Researcher: The target is Vacuolar protein-sorting-associated protein 25, from Rhizopus: MYVRQVTESTWKSQAFEWESIILSYARHKHLFRLELHNATTANSGYDIFENKKINRRLSFEALQDIIEEMVKKGTAEWEGGPKGSKTEAYLYWHTPEEWANLIWNWINETGQNDQIVTYYEIAHGELAEGQEFYDIDHNVLDKALNVLGTDEDSMGVKFFQ

The starting minibinder is: DDDDDDDDDEEIIELMRATVEELLRAFNEVLKDDKDNDDDDEIINFLLEFIIMFMLLLEELEQ

Folding the sequences together gives this model.
Amino acid sequence: MYVRQVTESTWKSQAFEWESIILSYARHKHLFRLELHNATTANSGYDIFENKKINRRLSFEALQDIIEEMVKKGTAEWEGGPKGSKTEAYLYWHTPEEWANLIWNWINETGQNDQIVTYYEIAHGELAEGQEFYDIDHNVLDKALNVLGTDEDSMGVKFFQ
Amino acid sequence: DDDDDDDDDEEIIELMRATVEELLRAFNEVLKDDKDNDDDDEIINFLLEFIIMFMLLLEELEQ
């Protein structure tokens, strides 16, 4: 316990710094999901969990603990929920509410009020090119549009998959 | 358990943390100004390499 207390204070500081790294990296790479086994495998496609010059890599268990702290803060969410496998997570470099606001502003700016807007048009449509939500994960989009659904009548927009 | 050697290690750890914080600040500042500039990608990757090096070393030192 006493050793845990010293390392616990240090651990929380490191977890906070890892959260910042992960979210900034995800925003830069437009990464919506993280599969932890792949991320902690040697020569993964992720540049932030390994440094080959010093021959060090973040372990699966350490990454899992970092993601767990992020889930407690609302900056990540386990696929399959808190009682699932805890092997894949959504990374909320924008929360579903923030995504909803971005999409809503885009709808207004492009004159799409009082229209039917498909998931495809939001994530991959020609009008959405250059928007931060372009190529958004389908499940993250669904969560964002559920937030908008509570204000759907005031916007006059209907969303179809 | 010795009072002298432990204090020196904590100073090194705190210096490394301060360095990570400054590198993260620079990293996030570059990301704010990124308007599809390819030179920024090289700076981003360079900063990440050092940030990740320090983070991984800190985990080892604070075991």

Modeller: All structures here are predicted, and every binding outcome is computed from them rather than measured.

Researcher: The first round changes binder Glu21 to Met and Glu62 to Asn. Glu21 sits near the target's like-charged Glu17, while Glu62 touches target Thr10 and hydrogen-bonds to Gln14. What happens?

Modeller: Predicted binding is about the same, so the starting sequence remains the working design. Met21 rests against target Glu17, and Asn62 keeps the Gln14 bond. Removing both charges brings no net gain.

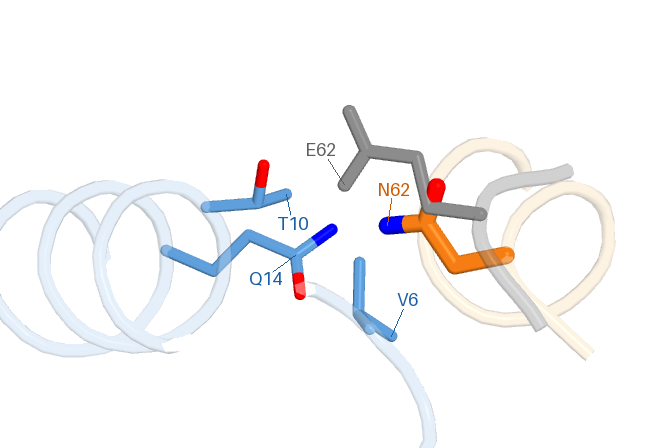
Glu62 to Asn near target Val6, Thr10 and Gln14, with the old side chain gray, the new one orange and target residues blue. In every panel, a dashed line is a polar contact in that particular model; the description keeps to bonds found in a majority of the models.

Researcher: What about binder Leu31 to Val with Leu48 to Arg? Leu31, in the first helix, touches target Ser24 and His28. Leu48, in the second, touches target Tyr25 and Ile48.

Modeller: The variant scores far below the working design, with no reliable placement on the target. A charge may be unwelcome against greasy Tyr25 and Ile48, though the shorter Val31 could also contribute.

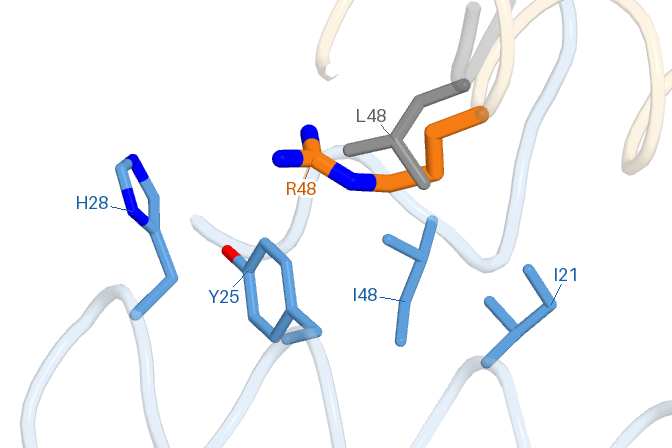
Leu48 to Arg, with target Ile21, Tyr25, His28 and Ile48.

Researcher: And binder Leu58 to Phe? Its backbone hydrogen-bonds to target Gln14.

Modeller: Predicted binding is weaker, and the binder's position becomes uncertain. A backbone bond needs no particular side chain, so that contact doesn't explain the loss.

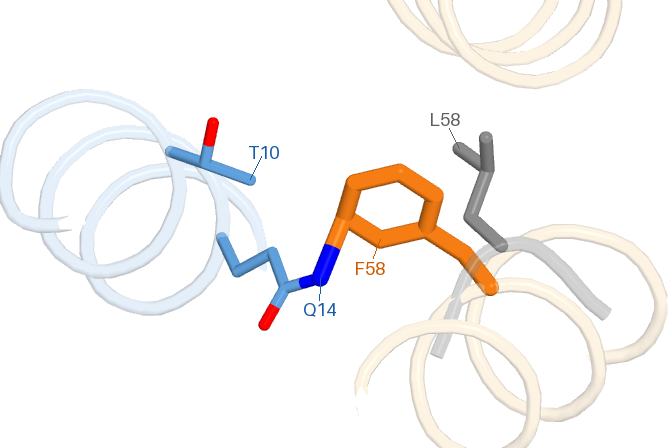
Leu58 to Phe beside target Thr10 and Gln14.

Researcher: Next come binder Phe27 to Tyr and Ile52 to Met. Phe27 lies against target Ser24, and Ile52 against target Trp18, Ile21 and Ile48.

Modeller: The modelled interface deteriorates sharply, leaving no trustworthy arrangement. A long, flexible Met may fit that hydrophobic patch poorly, but Tyr's added hydroxyl could matter too.

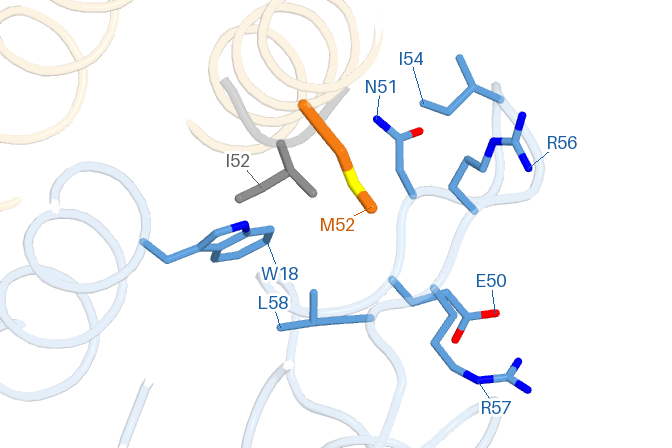
Ile52 to Met, with target Trp18, Glu50, Asn51 and Ile54.

Researcher: Binder Met55 nestles against target Glu17, Trp18 and Ile21. How does Met55 to Trp fare?

Modeller: It scores far below the working design and has no dependable docking position. The large, rigid indole probably can't fit where a slender chain does.

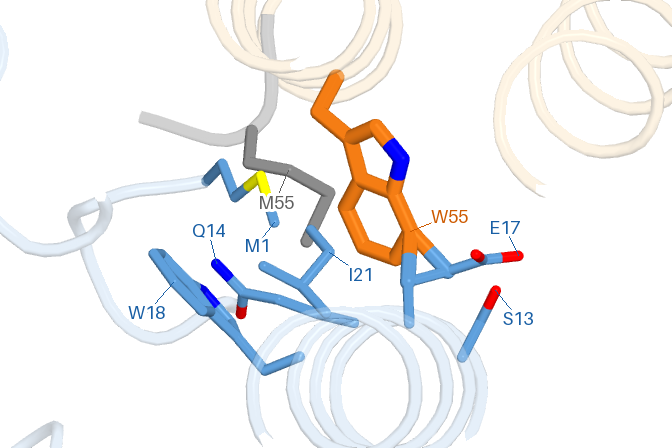
Met55 to Trp among target Gln14, Glu17, Trp18 and Ile21.

Researcher: What of binder Glu62 to Ala alone, where Glu meets target Thr10 and Gln14?

Modeller: Predicted binding is stronger, and this becomes the working design. Ala62 only grazes Gln14, but elsewhere binder Arg17, Leu56 and Glu59 gain packing with target Ser13, Asn51 and Leu58, respectively. Small, helix-favoring Ala may let the binder settle better, so the lost hydrogen bond seems dispensable.

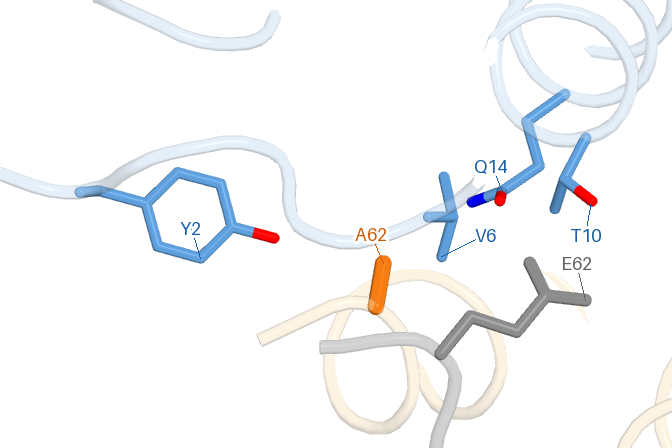
Glu62 to Ala near target Val6, Thr10 and Gln14.

Researcher: Now binder Ile51 to Val and Glu60 to Arg. Ile51 touches target Ile21, and Glu60 forms a salt bridge with target Arg56.

Modeller: Predicted binding is much weaker, and no convincing complex emerges. Arg60 would turn attraction into repulsion, while Val51 would offer less hydrophobic surface. Either could be responsible.

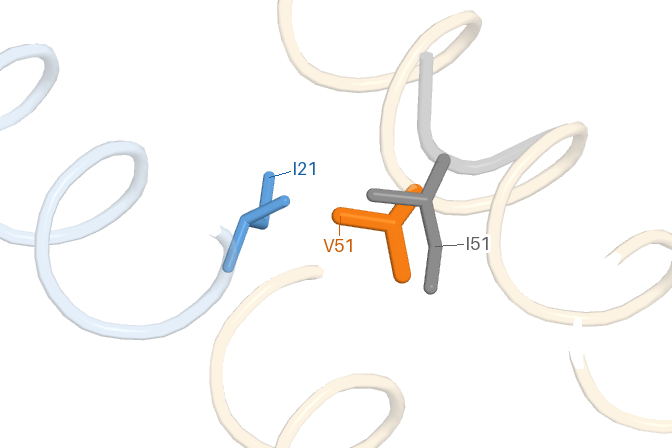
Ile51 to Val next to target Ile21.

Researcher: Take binder Phe27 to Leu, Leu48 to Phe and Ile52 to Val. Phe27 contacts target Ser24, Leu48 now contacts just target Ile48, and Ile52 meets target Trp18, Ile21 and Ile48.

Modeller: The modelled interface improves, and all three carry forward. Phe48 spreads across target Ile21, Ser24, Tyr25, His28 and Ile48. Val52 keeps its contact with target Ile48, while Leu27 only brushes Ser24. The ring plausibly fills a broad hydrophobic surface as smaller neighbors make room, though no change is isolated.

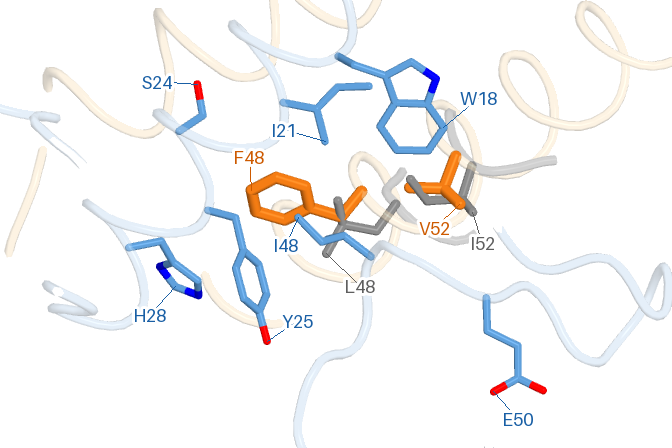
Ile52 to Val and Leu48 to Phe, with target Trp18, Ile21, Ser24, Tyr25, His28 and Ile48.

Researcher: How about binder Lys35 to Asn and Glu49 to Trp? Lys35, in a loop, has no lasting target contact. Glu49 makes a backbone hydrogen bond to target Asn51 and a salt bridge with Lys53.

Modeller: That pair scores below the working design. Asn35 stays clear of the target. Trp49 keeps the backbone bond and leans on Asn51 and Lys53, but the salt bridge goes, as does binder Leu58's bond to target Gln14. The ring may be a poor exchange at this polar spot.

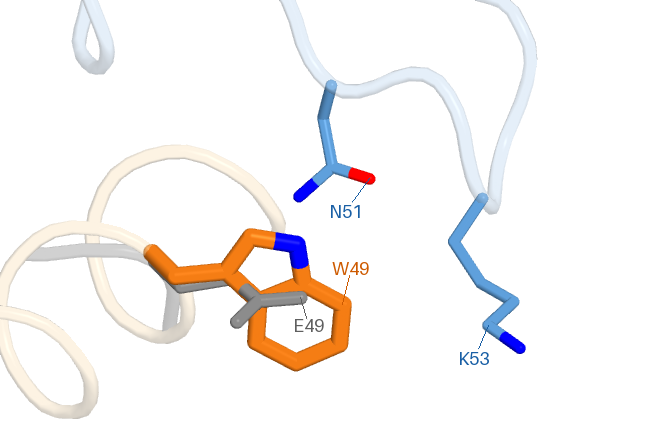
Glu49 to Trp beside target Asn51 and Lys53.

Researcher: Then binder Asn45 to Tyr and Ala62 to Asp? Asn45 has no consistent partner, and Ala62's backbone hydrogen-bonds to target Thr7 here.

Modeller: Predicted binding is weaker. Tyr45 finds no steady partner either, while Asp62 touches target Thr10 and bonds to Gln14. Those contacts don't account for the decline, although Asp's poor helix-forming tendency might contribute.

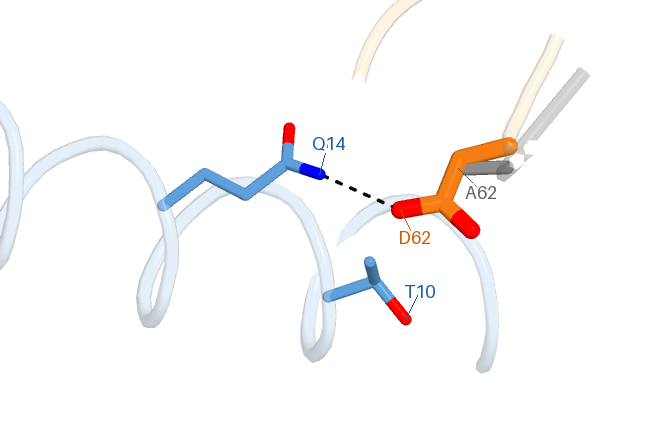
Ala62 to Asp with target Thr10 and Gln14.

Researcher: Consider binder Glu21 to Arg and Asp41 to Glu. Glu21 still faces target Glu17, and Asp41 hardly reaches target His28.

Modeller: This scores above the working design and replaces it. Arg21 forms a salt bridge with Glu17, and the longer Glu41 hydrogen-bonds to His28. Opposite charge and extra reach both look helpful, but their shares can't be separated.

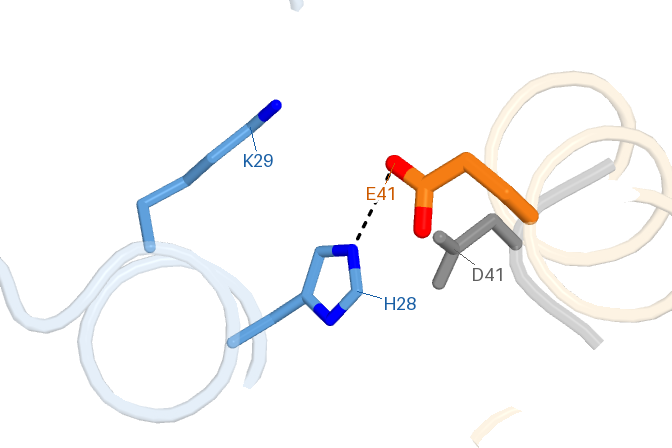
Asp41 to Glu near target His28 and Lys29.

Researcher: What about binder Glu49 to Gly and Ala62 to Ile? Glu49 pairs with target Asn51 and Lys53, and Ala62 skims target Thr10 and Gln14.

Modeller: The modelled interface holds level, so neither is kept. Gly49 retains the backbone bond to Asn51 without the salt bridge, and Ile62 packs against Thr10 and Gln14. The effects may cancel, or both may be small.

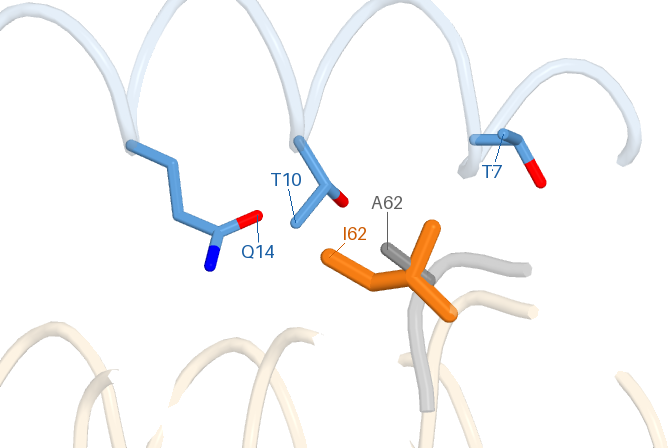
Ala62 to Ile, with target Thr7, Thr10 and Gln14.

Researcher: Next are binder Phe48 to Leu, Met55 to Gln and Glu60 to Asp. On the target, Phe48 covers Ile21, Ser24, Tyr25 and Ile48; Met55 meets Gln14, Glu17, Trp18 and Ile21; and Glu60 pairs with Arg56.

Modeller: Predicted binding is far weaker. Leu48 makes only glancing contact with target Tyr25 and Ile48. Gln55 keeps most of the packing and hydrogen-bonds to Glu17, and Asp60 preserves the salt bridge. Losing the ring is the likeliest cause, though it isn't isolated.

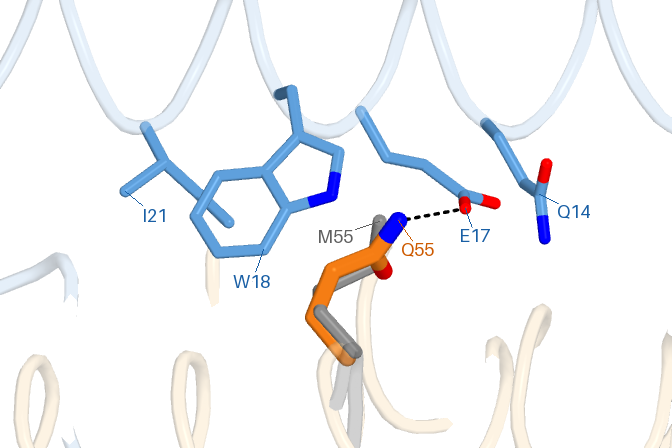
Met55 to Gln among target Gln14, Glu17, Trp18 and Ile21.

Researcher: And binder Met55 to Phe with Leu56 to Asn? Met55 has those same partners, while Leu56 touches target Trp18, Glu50, Asn51, Arg56 and Leu58.

Modeller: The modelled interface deteriorates badly, with no credible binding position. Phe55 may crowd its site, as Trp seemed to, and Asn56 would put a small polar group against target Trp18 and Leu58.

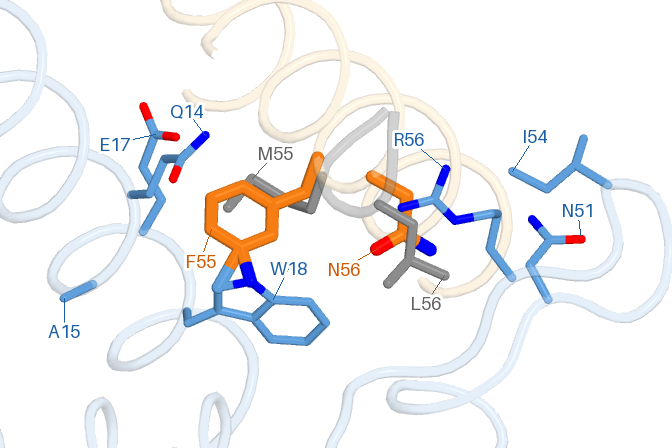
Leu56 to Asn and Met55 to Phe, with target Glu17, Trp18, Asn51, Ile54 and Arg56.

Researcher: Now binder Arg21 to His, Glu59 to Pro and Ala62 to Glu. Arg21 pairs with target Glu17, Glu59 hydrogen-bonds to target Trp18, and Ala62 lightly touches target Thr10 and Gln14.

Modeller: It scores about even with the working design, which stays. His21 hydrogen-bonds to Glu17, Pro59 loses the Trp18 bond and grazes Gln14, and Glu62 regains its original contacts. His may partly stand in for Arg, and the helix end seems tolerant.

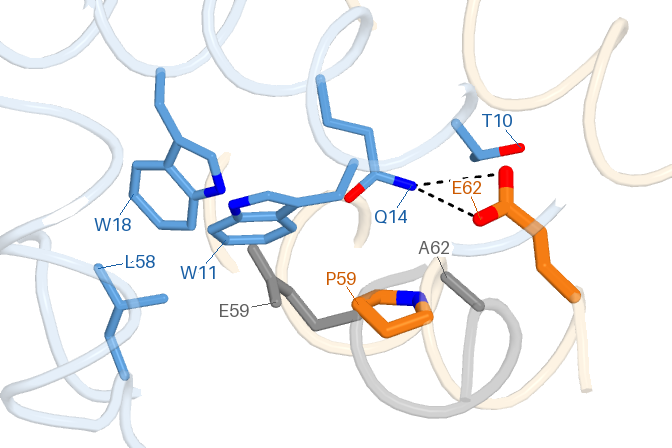
Ala62 to Glu and Glu59 to Pro near target Thr10, Gln14 and Trp18.

Researcher: What of binder Met55 to Gln with Leu56 to Phe? Met55 lies along target Gln14, Glu17, Trp18 and Ile21, and Leu56 reaches from target Trp18 to the loop spanning Glu50 to Leu58.

Modeller: Predicted binding is stronger, giving a new working design. Gln55 hydrogen-bonds to Glu17 while still packing against Trp18 and Ile21. Phe56 contacts target Trp18, Asn51, Ile54, Arg56, Arg57 and Leu58. A slim polar chain beside a broad ring seems to suit this site. Gln55 also appeared in a much poorer variant, so its own contribution is uncertain.

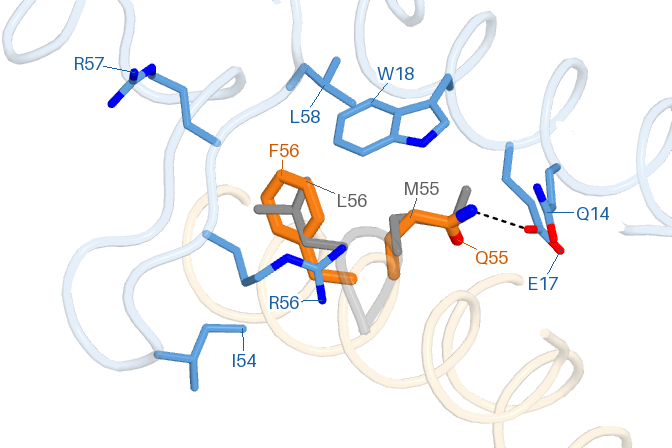
Leu56 to Phe and Met55 to Gln, with target Glu17, Trp18, Ile54, Arg56, Arg57 and Leu58.

Researcher: Then binder Arg21 to Phe, Leu24 to His and Ile51 to Gly? Arg21 touches target Phe16 and pairs with Glu17, Leu24 touches target Ser20 and Ile21, and Ile51 also meets Ile21.

Modeller: That variant scores far below the working design and can't be placed with confidence. It removes a salt bridge and hydrophobic cover for target Ile21, and Gly may loosen the helix. Any of these could contribute.

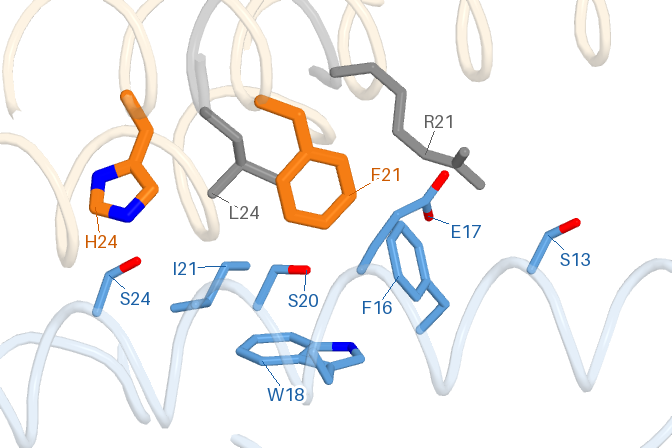
Arg21 to Phe and Leu24 to His, overlaid on the earlier design's pose near target Phe16, Glu17, Ser20 and Ile21.

Researcher: Which design is best overall?

Modeller: The one from round sixteen, carrying Arg21, Leu27, Glu41, Phe48, Val52, Gln55, Phe56 and Ala62. It scores far above the start, with a confidently predicted interface: DDDDDDDDDEEIIELMRATVRELLRALNEVLKDDKDNDDDEEIINFLFEFIVMFQFLLEELAQ

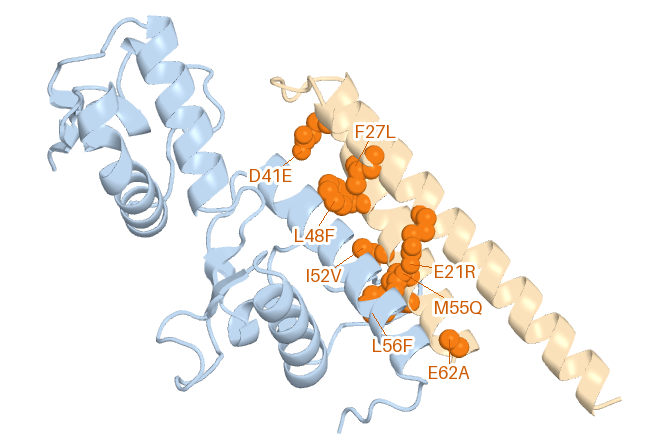
The final complex, with the target pale blue, the binder pale orange and side chains differing from the start as orange spheres.

Researcher: What does this target want from a binder?

Modeller: The predictions favor a hydrophobic center along the binder's second helix. Phe48 covers target Tyr25, His28 and Ile48, and Phe56 lies between target Trp18 and the nearby loop. Compact Ile51 and Val52 fill in between, with Leu24 and Leu31 supporting from the first helix. Position 55 suits a slender Gln or Met.

Around that center, they favor complementary partners: binder Arg17 and Arg21 for target Glu17, Glu41 for target His28 and Lys29, Glu60 for target Arg56, and less decisively Glu49 for target Lys53. Ala is sufficient at binder position 62.

On the binder, they argue against Trp at 55 and Phe at 58. With less certainty, since the changes came in groups, they also disfavor Phe at 55, Arg at 48 or 60, and shrinking the side chains at 48, 51 or 56.